Edit by Edit: A 72-Residue Minibinder Against UPF0122 Protein GX717_06285

The target is UPF0122 protein GX717_06285 from a Clostridiaceae bacterium, and the sequence shown may be one domain of it.

Target sequence: MAEAALMLDFYGALLTPRSVETMSLYYNEDLSLAEIAYHFDISRQSVHDTLKRGRRQLLDYESKLGLVAKARCRRSCIEQINSALLAGDIDQVYIHLQHMAELE

Starting binder, the first baseline: SPSIEELLRADELNTAAVRQLLKFLEPIREKAEEEGDEDEEEVDEEIRSPVRKFLSAVENGDPEAFLRFLAN

Computed backbone of the complex, before any changes:
Amino acid sequence: MAEAALMLDFYGALLTPRSVETMSLYYNEDLSLAEIAYHFDISRQSVHDTLKRGRRQLLDYESKLGLVAKARCRRSCIEQINSALLAGDIDQVYIHLQHMAELE
Amino acid sequence: SPSIEELLRADELNTAAVRQLLKFLEPIREKAEEEGDEDEEEVDEEIRSPVRKFLSAVENGDPEAFLRFLAN
């Protein structure tokens, strides 16, 4: 899922460097557990446990801060505003601007 | 990668910029409603231009540039 990569962008500074590197290899570079385990000279179970803990931490930060959800909503609103501008639909531009203004 | 404090500040600035844009547009939209559809092209550009500047500033990660634009 692309959501994990985005959560790493937002919250990676709050995780240990090993957690960030392990998760990046898995989610961004599509390495298997075996390949990551070989890279770090550790067991596949250790890689699995690191990924599980890291994902839990990212989800916990997101549940409290919601920055990924806000960023996705903002991007969607921007895309809709651009489409509304091209279509000449000023009412839709205003609707999506108001939606952006109400993001917390 | 940016710090959590930098991300929170960027979020606050994006919100402030869109709220200022909406305040800026309010009188323009009120005027358009009084004049009807016949001046739609001219009013549309009075709305579209600042919206494009807002989008550019936000997409470039610099919502303060838009706030400065509104302040002249």

The structures and binding effects described here all come from computer predictions; none was measured in an experiment.

The first variant carried two edits in the binder's first helix, L7W and L25R. In the baseline, L7 rested against the target's F10, while L25 only grazed the target's L97. The variant ranked far lower than the baseline, which was kept. The model gave no reliable placement for either new side chain, so there are no new contacts to read. Tryptophan is much bulkier than leucine, and arginine brings a charge to a spot near a nonpolar residue; either could have hurt, and the pair cannot be separated.

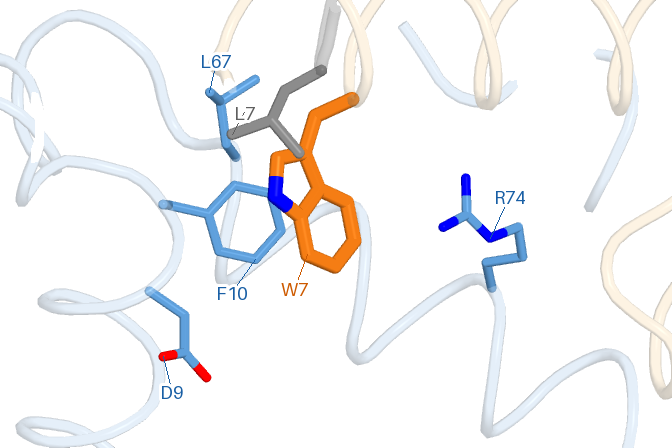
Close-up of L7W near the target's D9, F10, L67 and R74, with the old side chain in gray, the new one in orange and the target's residues in blue. Here and below, any dashes link polar atoms that lie close in one sampled model; only those that persist from model to model count as bonds in the text.

Next came D11S in the first helix together with D44E in the second. D11 formed salt bridges with the target's K70 and R74, and D44 sat at the edge of the target's I90. Predicted affinity dropped sharply, and the baseline stayed. Again the binder was not placed with confidence. Serine has no charge with which to answer K70 and R74, which probably mattered, though D44E changed at the same time and its share is unknown.

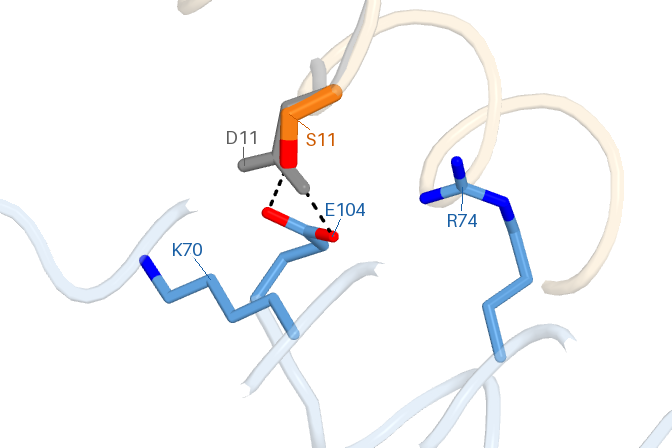
Close-up of D11S with the target's K70, R74 and E104.

The third variant changed position 44 alone, with D44N. The aspartate there had made only slight contact with the target's I90. This variant outperformed the baseline in silico, so N44 was carried forward into a new baseline. N44 now lay against I90. A likely reason is that the neutral amide suits a nonpolar neighbor better than a negative charge does. Elsewhere, the binder's D11 came close to the target's E104, a pairing of like charges that would not be expected to help.

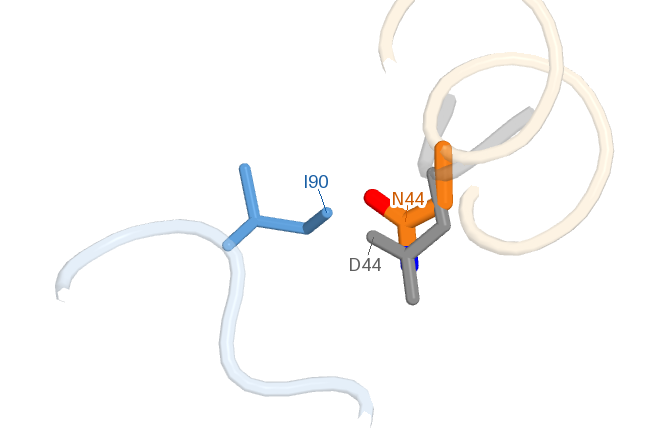
Close-up of D44N beside the target's I90.

E12D then shortened an acidic side chain in the first helix. E12 had little more than a passing contact with the target's E104. Predicted binding was essentially unchanged, and the baseline stayed as it was. D12 had no lasting contact with the target, and D11 was no longer close to E104. With so little contact at stake and the charge preserved, a flat result is unsurprising.

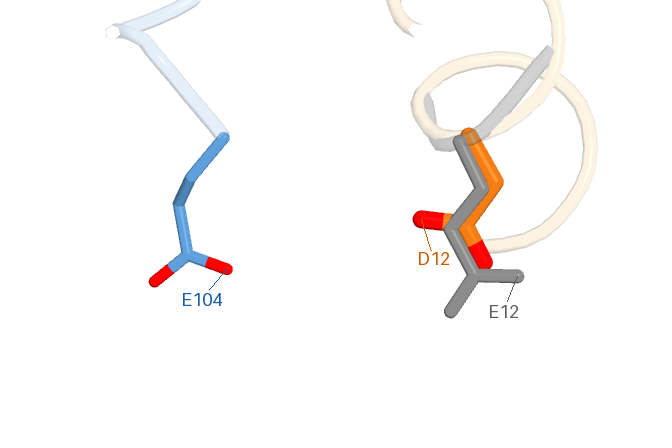
Close-up of E12D near the target's E104.

Two first-helix edits followed together, Q20G and L25F. Q20 had no lasting contact with the target, while L25 now lay against the target's Y94. The variant was predicted to bind far more weakly, and the baseline was kept. No trustworthy position was modelled for either new residue. Glycine tends to loosen a helix, and phenylalanine is larger than leucine, so either edit might be responsible.

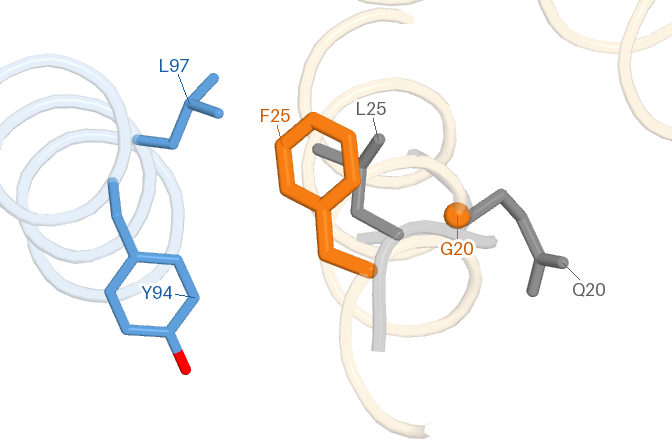
Close-up of L25F and Q20G with the target's Y94 and L97.

L21A tested one position by itself. L21, in the first helix, pressed against the target's L97. The edit is expected to hurt badly: the variant ranked far below the baseline, which did not change. A21 still reached L97, but alanine offers much less nonpolar surface, the probable cause. Other contacts shifted too. The binder's N14 lost the target's R74, R19 lost its hydrogen bond to the backbone of A101, and N44 left I90 for a hydrogen bond to the backbone of G88.

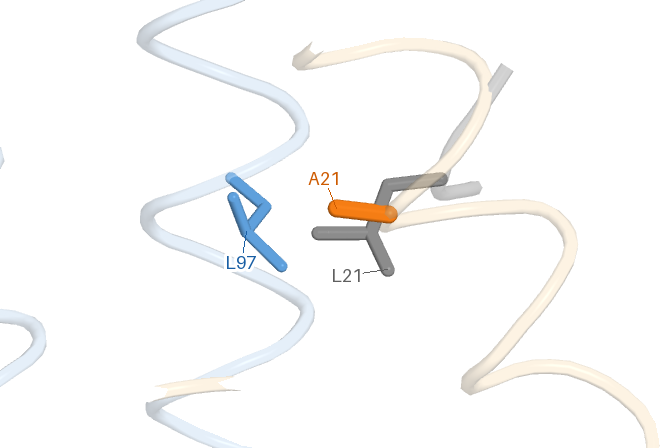
Close-up of L21A against the target's L97.

D11W returned to position 11, this time with no other edit. In the baseline, D11 touched the target's L67, held salt bridges to K70 and R74, and lay near the like-charged E104. Predicted affinity decreased, and the baseline stood. W11 made broad contact with K70, R74, L103 and E104, yet it could not replace the salt bridges. The likely lesson is that contact area alone did not make up for the lost negative charge.

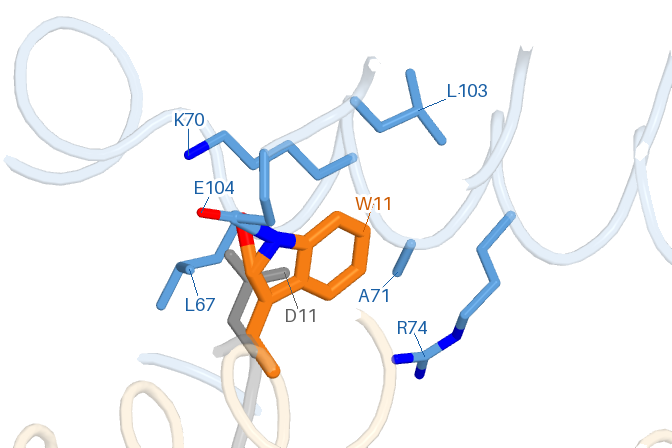
Close-up of D11W among the target's L67, K70, A71, R74, L103 and E104.

The next variant paired L8M with V18T, both in the first helix. L8 lightly touched the target's L67, and V18 sat against L97, M100 and A101. The variant ranked level with the baseline, so neither edit was adopted. M8 had no lasting contact, while T18 kept all three of valine's neighbors. Threonine is close to valine in size, which may be why the swap cost so little.

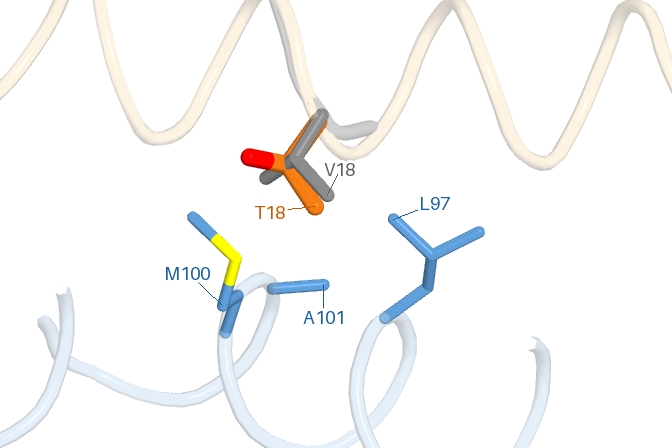
Close-up of V18T with the target's L97, M100 and A101.

V51A trimmed a side chain in the second helix. V51 had been in contact with the target's L85 and V93. In silico the variant underperformed by a wide margin, and the baseline was retained. A51 kept L85 but lost V93, and the binder's L22 also lost its contact with the target's Y94. The simplest inference is that alanine is too small to fill the space valine had occupied.

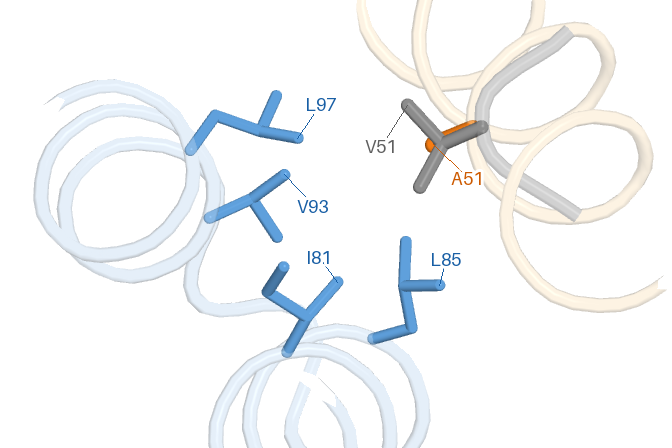
Close-up of V51A with the target's I81, L85, V93 and L97.

L7V and L21M were tried together in the first helix. L7 rested on the target's F10 and L21 on L97. Predicted binding was weaker, though not drastically so, and the baseline held. Both new residues kept their partners. The visible losses lay elsewhere: N14 no longer met the target's R74, and R19 no longer hydrogen-bonded to the backbone of A101. The same two losses accompanied L21A, which hints at position 21, but this pair cannot settle the matter.

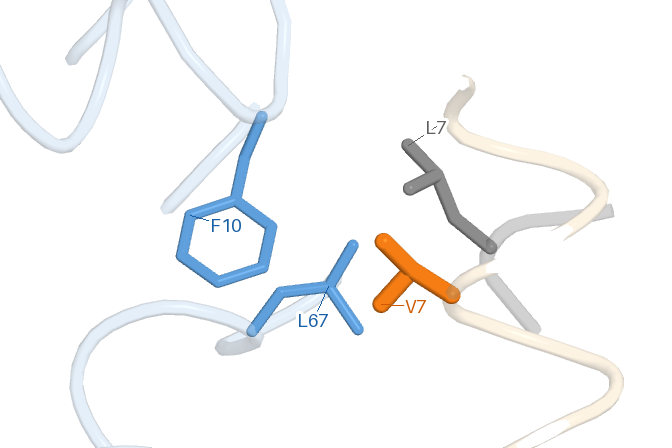
Close-up of L7V with the target's F10 and L67.

V18M, in the first helix, was then combined with E59K, in the second. V18 contacted the target's L97, M100 and A101, while E59 lay against I78. The variant ranked far lower, leaving the baseline in place. Neither new side chain had a dependable modelled position. Methionine is longer than valine, and lysine reverses glutamate's charge; the result does not say which mattered more.

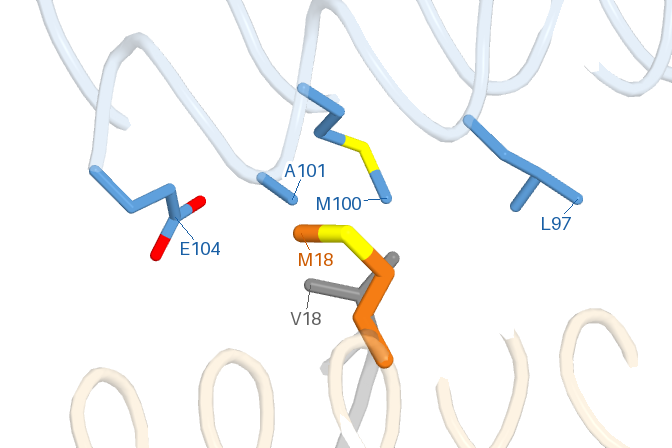
Close-up of V18M near the target's L97, M100, A101 and E104.

L55R was a single edit in the second helix, where L55 sat against two nonpolar target residues, I78 and I81. The predicted loss of affinity was large, and the baseline was unchanged. The model did not settle on a reliable pose. Placing a charged side chain against two isoleucines is usually unfavorable, and that is the probable reason.

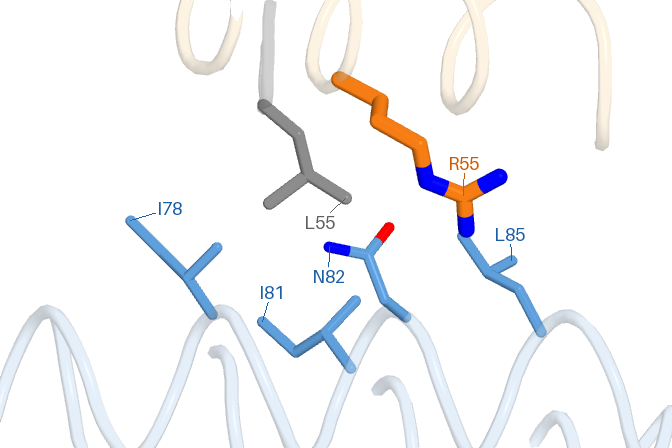
L55R laid onto the earlier design's pose, with the target's I78, I81, N82 and L85.

Position 44 came up again with N44R. The asparagine inherited from the earlier edit lay against the target's I90. Predicted affinity neither rose nor fell appreciably, so N44 stayed. R44 gave up I90 and instead hydrogen-bonded to the backbone of the target's G88. One contact may simply have paid for the other.

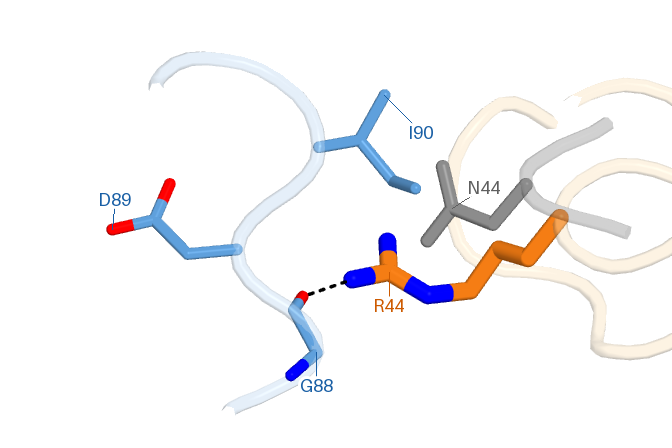
Close-up of N44R with the target's G88, D89 and I90.

R29L in the first helix was joined by F54V in the second. R29 made a salt bridge with the target's D91 and lay against Y94; F54 touched L97 and M100. The variant is expected to bind much more weakly, and the baseline remained. L29 kept Y94 but, being uncharged, lost the salt bridge, while the smaller V54 had no lasting contact with the target. Both losses could plausibly hurt, and they were not tested apart.

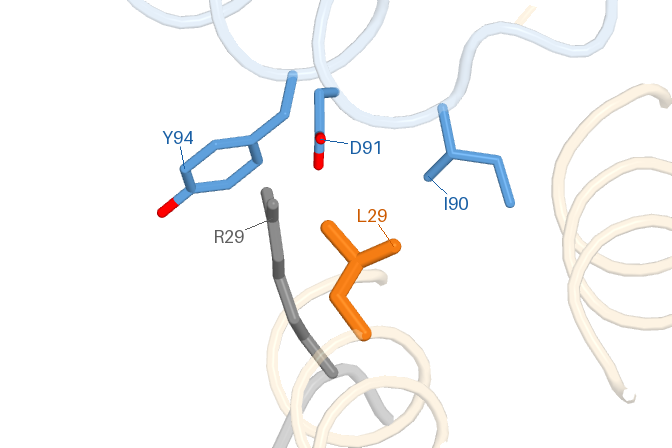
Close-up of R29L with the target's I90, D91 and Y94.

Near the start of the chain, P2L and I4L were made together. P2, in a loop, touched the target's A13, and I4, in the first helix, met L14 and L65. The outcome matched the baseline, which was not replaced. L2 made only faint contact with A13, whereas L4 kept both of isoleucine's partners. Leucine and isoleucine are similar in size and equally nonpolar, so little change at position 4 makes sense.

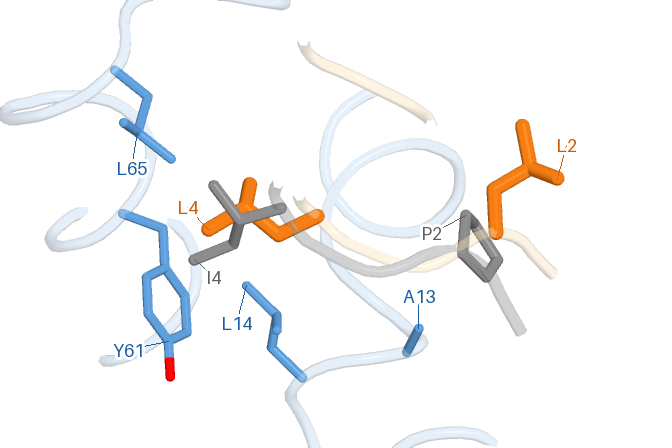
Close-up of I4L and P2L with the target's A13, L14, Y61 and L65.

V18A and F54L then reduced two side chains at once, one in each helix. V18 contacted the target's L97, M100 and A101, and F54 contacted L97 and M100. The variant ranked higher than the baseline, so A18 and L54 were both carried forward alongside N44. A18 kept M100 and A101, and L54 only skimmed its old partners. Meanwhile the binder's T15 gained contact with the target's A101 and a hydrogen bond to the backbone of L103. Perhaps the smaller side chains made room for this, but the contacts do not fully explain the gain or divide it between the edits.

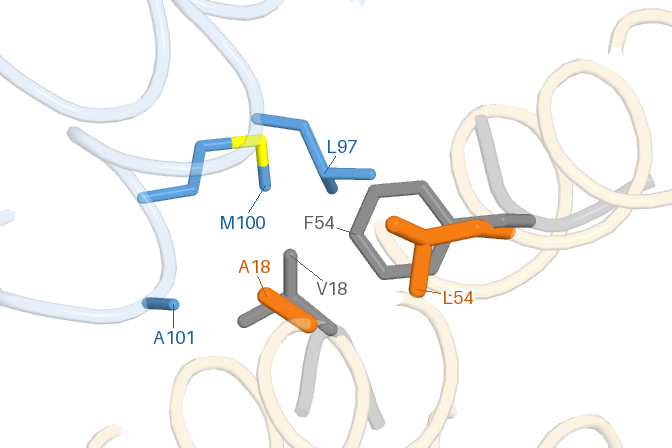
Close-up of V18A and F54L with the target's L97, M100 and A101.

On this new baseline, L7R and R19K were tried together in the first helix. L7 lay against the target's F10; R19 touched A101 and hydrogen-bonded to its backbone. Predicted binding stayed about where it was, and the baseline was kept. R7 held F10 and added a salt bridge and a backbone hydrogen bond with the target's D9. K19 lost the hydrogen bond but gained a salt bridge with E104. These gains and losses may roughly cancel.

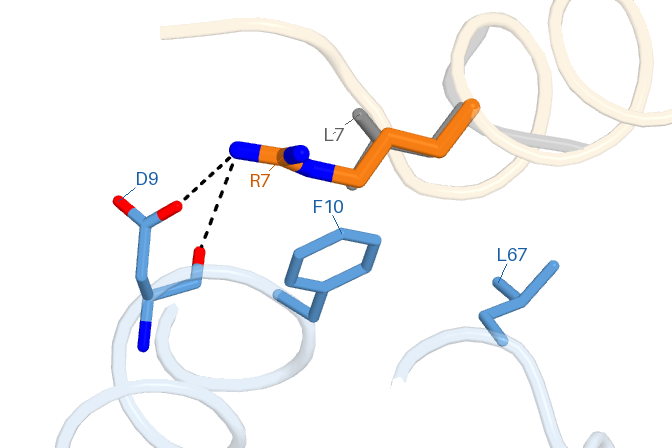
Close-up of L7R with the target's D9, F10 and L67.

The best design overall is therefore the baseline carrying D44N, V18A and F54L, and it ranked far above the starting binder in the predictions.

Final binder: SPSIEELLRADELNTAAARQLLKFLEPIREKAEEEGDEDEEEVNEEIRSPVRKLLSAVENGDPEAFLRFLAN

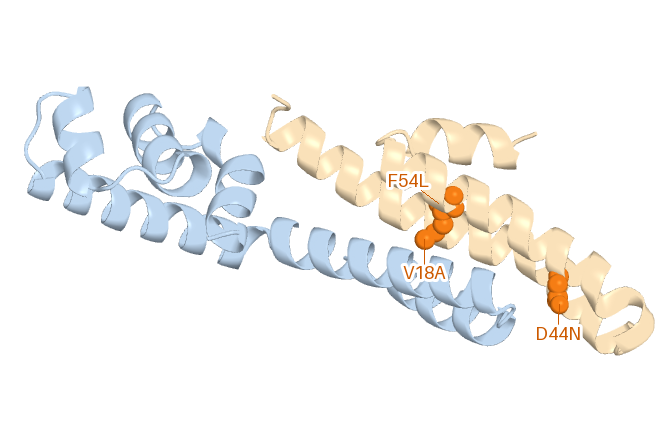
The whole final complex, with the target in pale blue, the binder in pale orange and the side chains that differ from the start as orange spheres.

Taken together, the predictions favor a binder that lays two helices against this target and matches a mostly nonpolar surface with a few well-placed polar groups. The clearest evidence comes from edits made alone. Position 21 wants a full-sized nonpolar side chain against the target's L97, since alanine was predicted to cost a great deal. Position 51 wants valine rather than alanine, to reach both L85 and V93. Position 55 wants a nonpolar residue against I78 and I81, and a positive charge there should be avoided. Position 11 favors an acid facing K70 and R74: tryptophan ranked lower despite its many contacts, and serine fared badly in a pair.

Position 44 does better without aspartate's negative charge. Asparagine improved the prediction, and arginine then matched it.

Other lessons are less certain because edits came together. Position 18 seems to suit small side chains near M100 and A101, with alanine in a winning pair and methionine in a losing one. At position 54, leucine was part of that same winning pair, while valine was part of a losing one. Position 4 accepts isoleucine or leucine against L14 and L65. Position 7 is harder to read: arginine held its ground beside D9 and F10, while tryptophan and valine appeared in variants that ranked lower. Position 29 may benefit from an arginine near D91 and Y94, and position 25 from keeping its leucine, but neither was tested alone.